A minibinder against peptide deformylase

The target is peptide deformylase, an enzyme that trims the formyl group from newly made bacterial proteins. The binder covers a surface where several loops meet the end of a strand and one helix. Much of the rim is acidic, with one prominent arginine among the acids, while the middle holds a greasy patch beside the helix.

The target sequence is: MAIRNIRKIGDDVLRKKCKEITEITPRDLVLIKDMAETMYAADGVGLAAPQVGILKRLFVIDIRDEEGLMVFINPEILETSGSQIDDEGCLSVPGESCEVERPNYVKVRAFNEKGEQFILEAEGLLARAVLHENDHLNGVLYVDYRK

The binder is a 94-residue helical protein with a short loop at its C-terminal end. The starting design is: GRARLKAAVKAVFRALARDPNPSRRRLRRYYRILLRAARRGRAPARAERKIRRLLRRARRRLRDPRVSNERVNRVLQAIAFLMLHAFFGAPPQF

A model of the two together, with the target as the first chain:
Amino acid sequence: MAIRNIRKIGDDVLRKKCKEITEITPRDLVLIKDMAETMYAADGVGLAAPQVGILKRLFVIDIRDEEGLMVFINPEILETSGSQIDDEGCLSVPGESCEVERPNYVKVRAFNEKGEQFILEAEGLLARAVLHENDHLNGVLYVDYRK
Amino acid sequence: GRARLKAAVKAVFRALARDPNPSRRRLRRYYRILLRAARRGRAPARAERKIRRLLRRARRRLRDPRVSNERVNRVLQAIAFLMLHAFFGAPPQF
Repeated sequence: MAIRNIRKIGDDVLRKKCKEITEITPRDLVLIKDMAETMYAADGVGLAAPQVGILKRLFVIDIRDEEGLMVFINPEILETSGSQIDDEGCLSVPGESCEVERPNYVKVRAFNEKGEQFILEAEGLLARAVLHENDHLNGVLYVDYRK
Repeated sequence: GRARLKAAVKAVFRALARDPNPSRRRLRRYYRILLRAARRGRAPARAERKIRRLLRRARRRLRDPRVSNERVNRVLQAIAFLMLHAFFGAPPQF
């Protein structure tokens, strides 16, 4: 279990597309634990694998609700609807924030760290977190939406 | 002032995130800090109602010895996070 180096804007890794995880290995389980610890140490509510230099379709979220840490492997956005406007920051873009318009609702399918498929329907902050982290898997940063 | 209040809430948030199972005495201290911050803070009415509801839940959990320290920690983290965003305009970090 270790804190990983958070890559910052300007690093090419943040602009690459991540590859699907075809089989969850012990190394992936270690990565997930490290990402969670890195997220908590940085006071974050989400962290995607490319932010720690790993090009795998994986992110973790804990928006500090009662559900705790959520792990998303190979996420697929099934549906979005509605709209919300709120401030976003990113651990890879320190010291900055801006308002970002996003869907208020998202339906996402993913696998957890046990390899079990789940579907999450989220609104508000949790929906924002899912969409923000999913963007990282496609090389998109929130500053790309800045007006 | 306001800056000291924000710093106190942020310190509680960091402490709770880094130690998920602190002692009950420490959790009561964090609760008192957050309660004080709530009395001084200003936010839209919806956020203030949610913060008050969570504070009542935290108090109930603190008083119930059958509730784990981790579950008390979770509700206190939720309160601190909401205060940082709603009272002090701190954007969530993804």

On the target, the acidic residues are Asp43, Asp62, Glu66, Asp87 and Glu88, and the arginine is Arg64. Val45, Leu91, Leu125 and Ala129 supply most of the greasy surface, with His132 close by. The binder lays helices 1, 3 and 4 over the rim and reaches across the middle with its C-terminal loop. The complexes described here are computer models, and each verdict on binding is read from those models, not from an experiment. Each trial changes the baseline, the best design so far, and a change is kept only if the prediction improves.

The first trial is p.Arg74His + p.Gln77Met + p.Phe94Gln. In helix 4, binder Arg74 forms a salt bridge with target Asp62 and its side chain hydrogen-bonds to the backbone of Asp65, while Gln77 hydrogen-bonds to Arg64. In the C-terminal loop, Phe94 packs against Val45, Glu88, Leu125, Arg128, Ala129 and His132, and its backbone bonds to Gln51, Gly89 and Leu91. I'd call this trio a clear predicted loser for binding the target, so the baseline stands. The model gives no trustworthy placement for the new side chains. Losing a charge and an aromatic ring together may be the cause, but the trial cannot divide the blame.

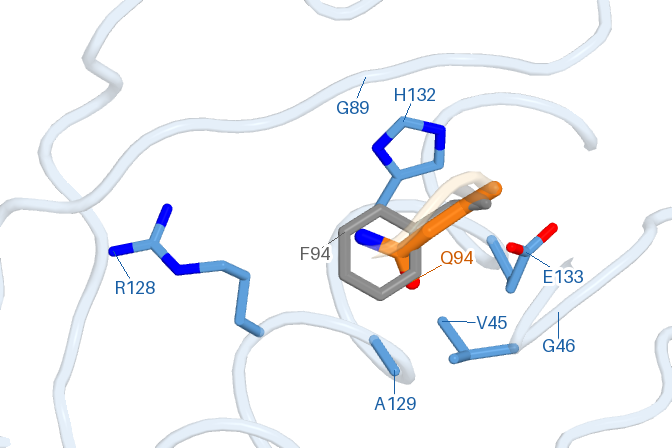
Close-up of p.Phe94Gln, with the old side chain in gray, the new one in orange and target residues Val45, Gly46, Gly89, Arg128, Ala129, His132 and Glu133 in blue. These views use one predicted model apiece and draw its polar contacts as dashes; the text goes by what most predictions agree on, which may be fewer bonds.

The next trial is p.Gln93Ile. Gln93 sits in the same loop, where its backbone pairs with that of target Val45 and its side chain lies against Gly89 and Leu91. Relative to the baseline, p.Gln93Ile probably binds worse, by this prediction, and it is dropped. Yet Ile93 keeps all of those contacts and adds Cys90. The contacts do not explain the result.

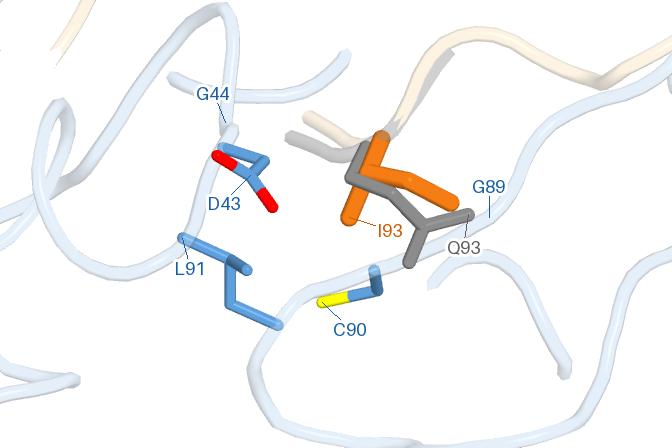
Close-up of p.Gln93Ile beside target residues Asp43, Gly44, Gly89, Cys90 and Leu91.

Another trial combines p.Gln77Glu + p.Gln93Phe + p.Phe94Val. The old residues are the ones already met: Gln77 on Arg64, Gln93 along Val45, Gly89 and Leu91, and Phe94 in the greasy patch. In terms of binding the target, this combination is predicted to make the binder far inferior to the baseline, which is unchanged. No reliable contacts can be read for the three new residues. Valine is greasy but much smaller than phenylalanine, so it may fill the patch poorly, though the other two changes could also contribute.

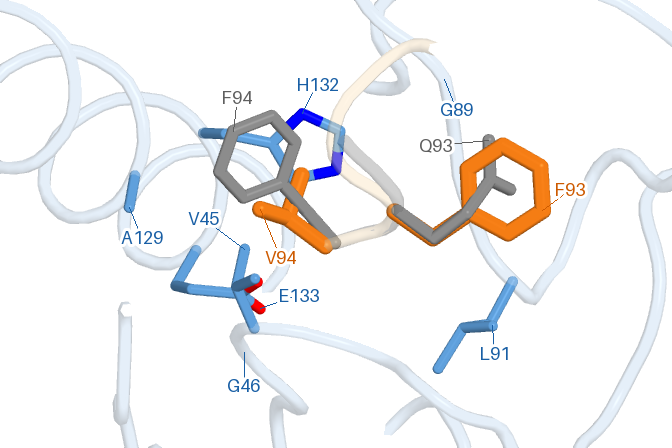
Close-up of p.Gln93Phe and p.Phe94Val near target residues Val45, Gly46, Gly89, Leu91, Ala129, His132 and Glu133.

Helix 1 enters with p.Phe13Tyr + p.Arg14Tyr + p.Phe94Gln. Phe13 packs on target Asp43 and Arg64, Arg14 forms a salt bridge with Asp43, and Phe94 fills the greasy patch. I'd call the combination a heavy predicted loser for binding the target, and none of it is carried forward. Again the model is too unsure to show where the new side chains go. Tyrosine cannot replace the positive charge of Arg14, and glutamine is a polar stand-in for an aromatic ring; either could matter.

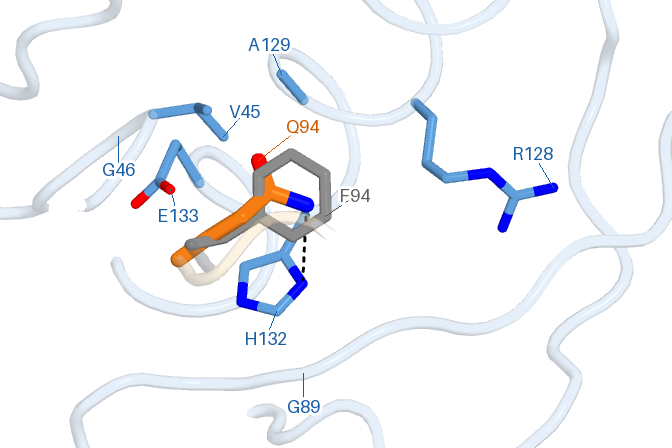
Close-up of p.Phe94Gln with target residues Val45, Gly46, Gly89, Arg128, Ala129, His132 and Glu133.

In p.Pro92Tyr, the replaced loop proline packs on target Leu125 and shares a backbone hydrogen bond with Gly89. Relative to the baseline, p.Pro92Tyr probably binds worse, the model suggests, so proline stays. Tyr92 keeps both contacts and also reaches Val45. Elsewhere, however, Arg14 loses its packing on Asp43, Gln77 its hydrogen bond to Arg64, and Phe81 its packing on Leu125. The larger side chain may gain its own contact at its neighbors' expense.

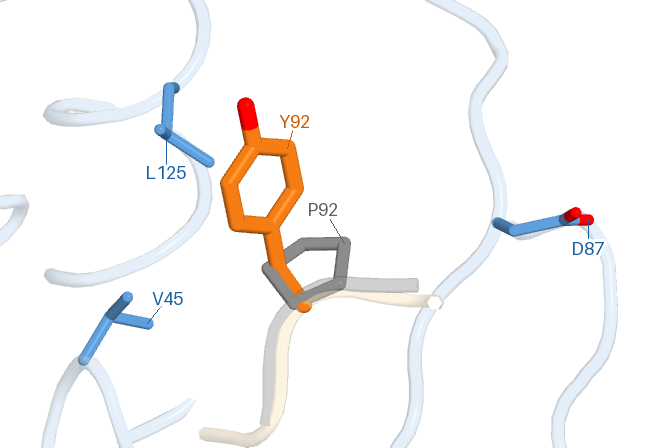
Close-up of p.Pro92Tyr with target residues Val45, Asp87 and Leu125.

The trial p.Arg61Gln + p.Val75Lys works near target Glu66. Arg61, in helix 3, forms a salt bridge with that glutamate, and Val75, in helix 4, only grazes it. In terms of binding the target, the pair is predicted to make the binder inferior to the baseline, and both replacements are discarded. Gln61 finds no lasting partner, Lys75 still only grazes Glu66, and neighboring Arg57 loses its own salt bridge there. Neutral glutamine cannot pay back the lost charge pairing, which may be the reason, though the two changes are not separated.

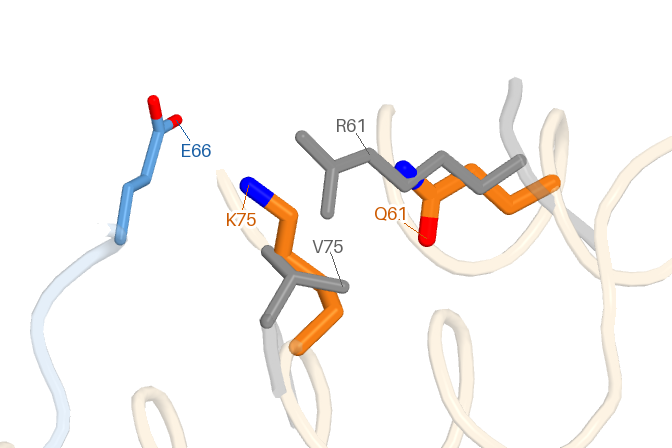
Close-up of p.Arg61Gln and p.Val75Lys around target residue Glu66.

With p.Ala78Ser, the change falls in helix 4, where Ala78 has only marginal contact with target Arg64. I'd call p.Ala78Ser a predicted winner for binding the target, and Ser78 joins the baseline. Its side chain now hydrogen-bonds to the backbone of Arg64, while the salt bridge from Arg57 to Glu66 drops out of the model. A small polar group that gains a hydrogen bond without adding much bulk is a plausible reason.

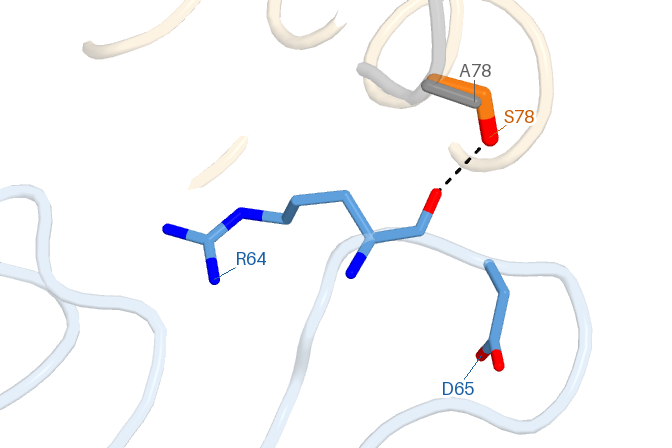
Close-up of p.Ala78Ser with target residues Arg64 and Asp65.

The trial p.Arg74His tests that replacement alone. As before, Arg74 holds Asp62 through a salt bridge and the backbone of Asp65 through a hydrogen bond. Relative to the baseline, p.Arg74His probably binds much worse, according to the prediction, so arginine remains. His74 has only slight contact with Asp62, Asp65 and Gly68. Histidine is shorter and usually carries little positive charge, so it is likely a weak substitute beside an aspartate. This single change could account for part of the loss in the first trial.

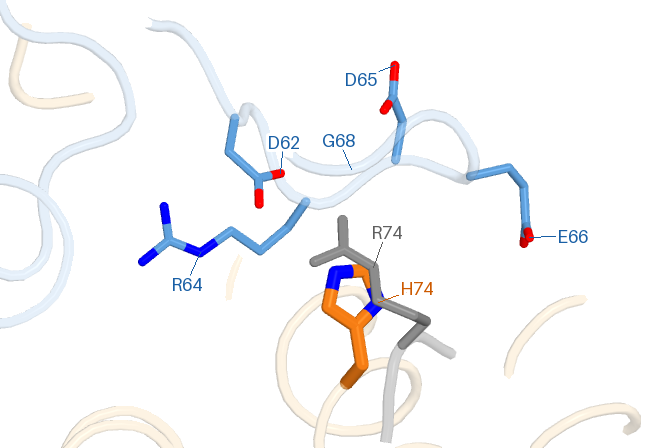
Close-up of p.Arg74His with target residues Asp62, Arg64, Asp65, Glu66 and Gly68.

A three-part trial follows: p.Arg14Asp + p.Val75His + p.His85Arg. Arg14 pairs with target Asp43, Val75 skims Glu66, and His85, near the end of helix 4, skims Asp86. In terms of binding the target, the set is predicted to make the binder far inferior to the baseline, which does not change. Two replacements do find partners: His75 hydrogen-bonds to Glu66, and Arg85 forms a salt bridge with Asp86 and packs on Leu125. Asp14, however, places a negative charge close to negative Asp43. That repulsion may outweigh the gains, though the trial does not isolate it.

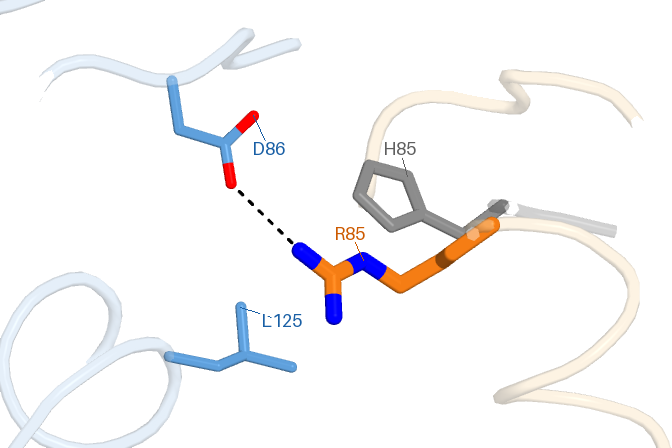
Close-up of p.His85Arg with target residues Asp86 and Leu125.

Next comes p.Arg61Lys + p.Phe94Gly. Arg61 holds its salt bridge with target Glu66, and Phe94 packs into the greasy patch. I'd call the pair a strong predicted loser for binding the target, and neither residue is kept. The pose is too uncertain to assign new contacts. Lysine keeps the positive charge, whereas glycine removes the whole aromatic side chain, so the change at 94 is the likelier cause, but that is not proven here.

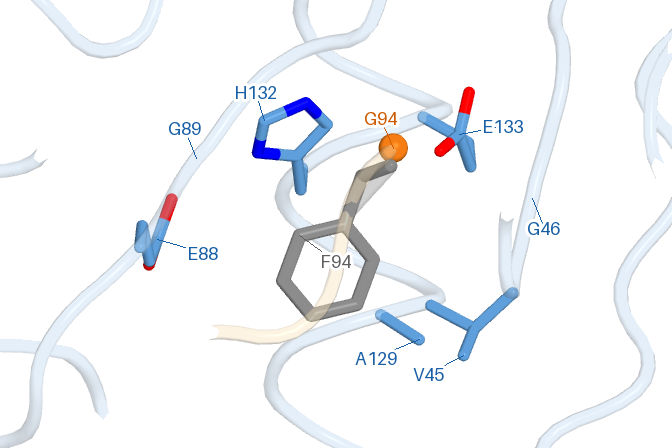
Close-up of p.Phe94Gly with target residues Val45, Gly46, Glu88, Gly89, Ala129, His132 and Glu133.

The trial p.Phe94Thr changes the loop position by itself. The phenylalanine still packs on Val45, Glu88, Leu125, Arg128, Ala129 and His132. Relative to the baseline, p.Phe94Thr probably binds far worse in the computed comparison, so Phe94 is retained. Thr94 touches Val45, Gly46 and His132, and its side chain hydrogen-bonds to His132 and to the backbone of Gly89. It no longer packs on Leu125, Arg128 or Ala129. The new polar bonds seem not to repay the lost greasy, aromatic contact.

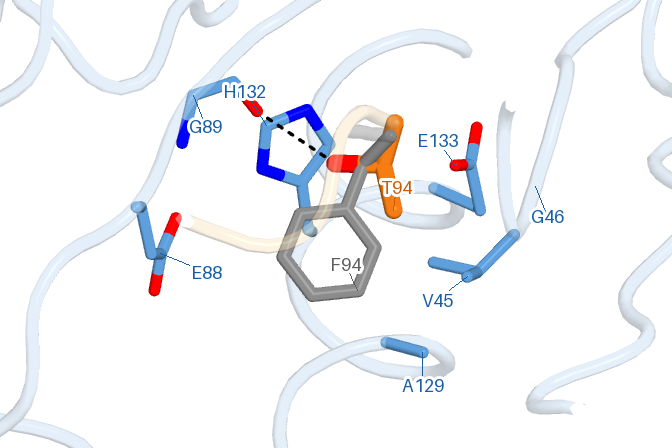
Close-up of p.Phe94Thr with target residues Val45, Gly46, Glu88, Gly89, Ala129, His132 and Glu133.

The trial p.Ala17Ser + p.Pro91Ile joins helix 1 to the C-terminal loop. Ala17 has slight contact with target Tyr40 and Arg64, and Pro91 packs on Asp87 and Ser97. In terms of binding the target, the pair is predicted to make the binder superior to the baseline, and both replacements are carried forward. Ser17 hydrogen-bonds to Arg64, Ile91 extends its packing to Glu88, and Arg57 regains its salt bridge with Glu66. Each new side chain adds a contact, so either or both may help.

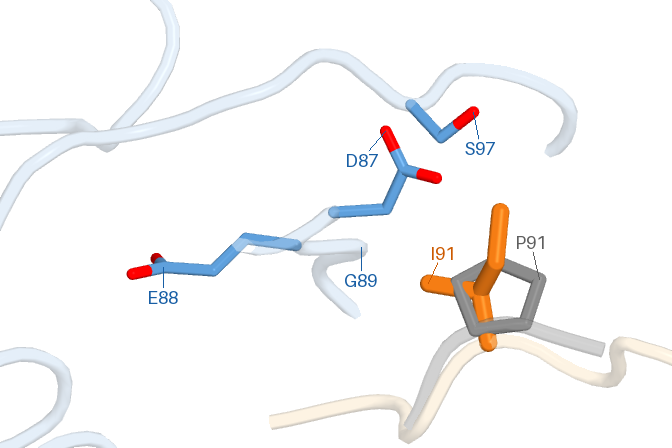
Close-up of p.Pro91Ile with target residues Asp87, Glu88, Gly89 and Ser97.

In p.Tyr30Phe, the helix 2 tyrosine being replaced has no lasting contact with the target. I'd call p.Tyr30Phe neutral for binding the target, as predicted, and the baseline keeps its tyrosine. Phe30 does not reach the target either. Removing one hydroxyl group away from the interface would be expected to matter little.

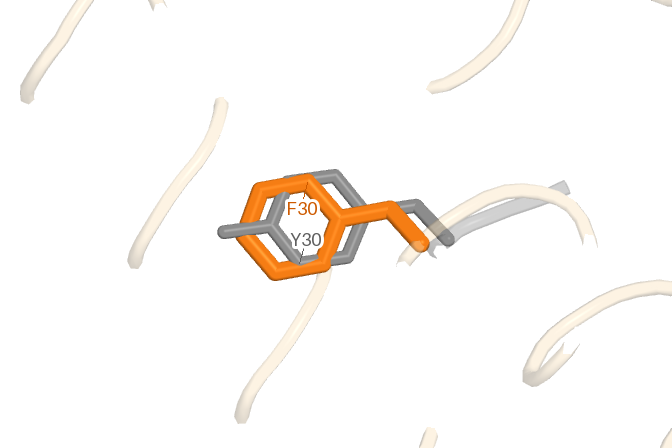
Close-up of p.Tyr30Phe, where no target residue is close enough to be drawn.

Two acids arrive together in p.Ser17Asp + p.Gln77Glu. Both old side chains hydrogen-bond to target Arg64. Relative to the baseline, the pair probably binds worse, on the model's evidence, and it is not adopted. Both acids do form salt bridges with Arg64, but Asp17 also sits near negative Asp43. Phe13 and Arg14 lose their packing on Asp43, and Arg18 loses its packing on Ala41. Repulsion from Asp43 may offset the new pairing with Arg64.

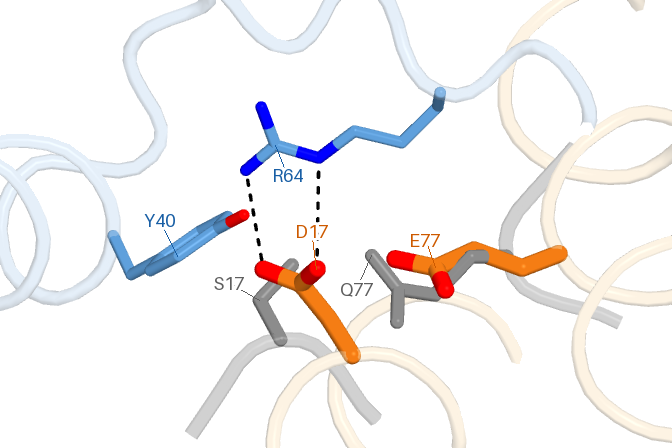
Close-up of p.Ser17Asp and p.Gln77Glu with target residues Tyr40 and Arg64.

Larger rings are tried in p.Ser17Tyr + p.Arg74Tyr. Ser17 bonds to target Arg64, and Arg74 holds Asp62 and the backbone of Asp65. In terms of binding the target, the pair is predicted to make the binder greatly inferior to the baseline, which is kept. The new contacts cannot be read with confidence. Tyrosine lacks the charge that lets Arg74 pair with Asp62, a likely part of the problem, but the bulk at 17 may add to it.

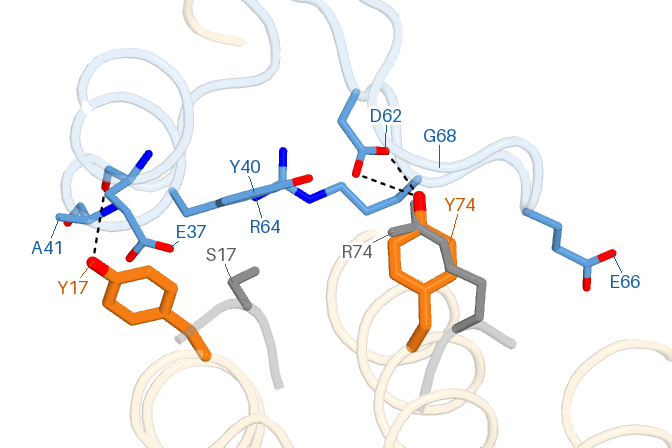
Close-up of p.Ser17Tyr and p.Arg74Tyr with target residues Glu37, Tyr40, Ala41, Asp62, Arg64, Glu66 and Gly68.

The trial p.Lys6Tyr + p.Pro22Leu + p.His85Val changes helix 1, a loop and helix 4. None of the three old residues holds a steady contact with the target. I'd call the trio a predicted winner for binding the target, and all three replacements enter the baseline. The new residues make no steady contact either. Elsewhere, Arg18 adds a hydrogen bond to the backbone of Tyr40 and Arg74 packs on Glu66, while Pro92 loses its backbone bond to Gly89. These mixed shifts do not clearly explain the gain.

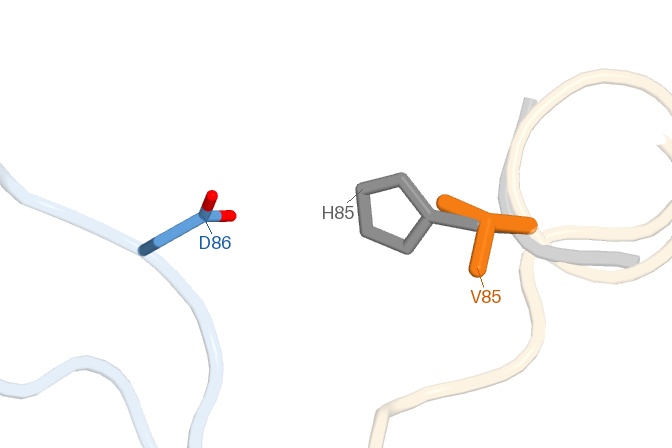
Close-up of p.His85Val near target residue Asp86.

In p.Phe13Lys + p.Arg61Glu, Phe13 packs on target Asp43 and Arg64, and Arg61 forms a salt bridge with Glu66. Relative to the baseline, the pair probably binds much worse, the prediction says, so both old residues stay. Lys13 forms a salt bridge with Asp43, but Arg14 loses its own, and Ser17 loses its bond to Arg64. Glu61 has no steady contact, although Arg53 now reaches Glu66. A negative side chain cannot pair with Glu66, which may contribute.

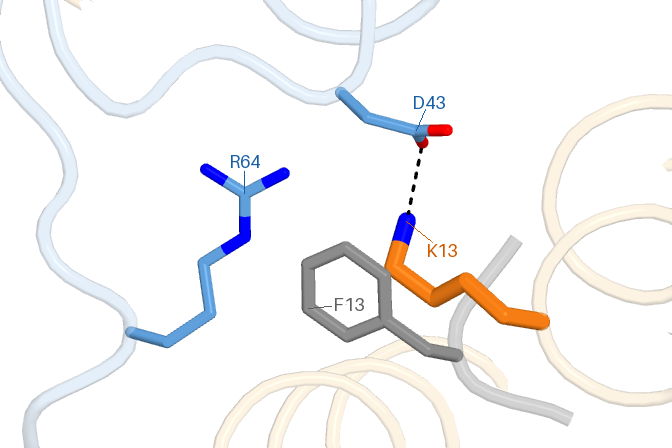
Close-up of p.Phe13Lys with target residues Asp43 and Arg64.

The trial p.Phe81Tyr alters a helix 4 residue that packs on target Val45, Arg64 and Leu125. In terms of binding the target, p.Phe81Tyr is predicted to leave the binder on par with the baseline, and phenylalanine is kept. Tyr81 still packs on Val45 and Arg64 but not on Leu125, while Pro92 recovers its backbone bond to Gly89. Both side chains are aromatic and similar in size, which may be why little changes.

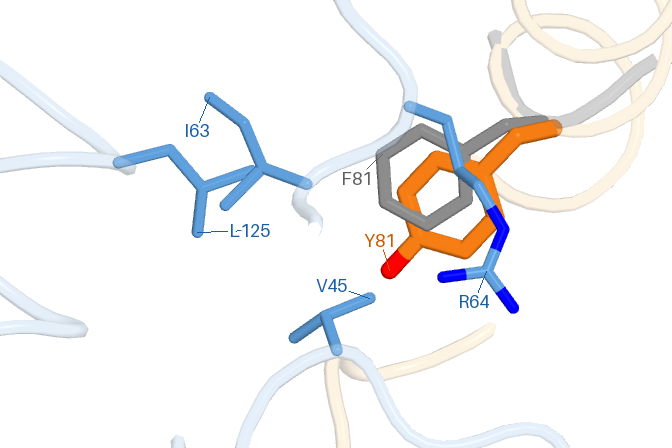
Close-up of p.Phe81Tyr with target residues Val45, Ile63, Arg64 and Leu125.

The overall best is therefore the design that carries p.Lys6Tyr + p.Ala17Ser + p.Pro22Leu + p.Ala78Ser + p.His85Val + p.Pro91Ile. It is predicted to bind far better than the starting design, and its modelled interface is confident. Its sequence is: GRARLYAAVKAVFRALSRDPNLSRRRLRRYYRILLRAARRGRAPARAERKIRRLLRRARRRLRDPRVSNERVNRVLQSIAFLMLVAFFGAIPQF

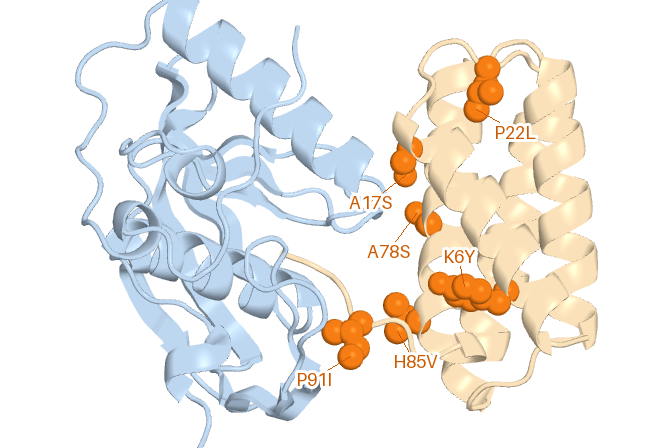
The whole final complex, with the target in pale blue, the binder in pale orange and the side chains that differ from the start as orange spheres.

The predictions favor a binder that puts an aromatic side chain in the greasy patch and positive charges on the acidic rim. Position 94 is the clearest case. Phenylalanine fills the patch by Val45, Leu125 and Ala129, and threonine alone is much worse; glutamine, valine and glycine also fail, though only in combinations. At 81, phenylalanine and tyrosine do about equally well.

On the rim, Arg74 should stay to meet Asp62, since histidine alone costs a great deal. Arg14 facing Asp43, and Arg61 facing Glu66, also look worth keeping, but their replacements were tested only alongside others. The same doubt covers Phe13 and Gln77. Near Arg64, small polar side chains fit well: Ser78 helps by itself, and Ser17 helps together with Ile91. In the loop, Gln93 and Pro92 are each preferred over the one single replacement tried, isoleucine and tyrosine.

What to avoid, as far as the models show, is losing the ring at 94, losing the charge at 74, and placing acids near Asp43, even when they can also reach Arg64. New contacts are not enough by themselves, because several losing designs gain some. Positions 6, 22 and 85 help as a group for reasons the contacts do not reveal, so they are better treated as an open question than as a rule.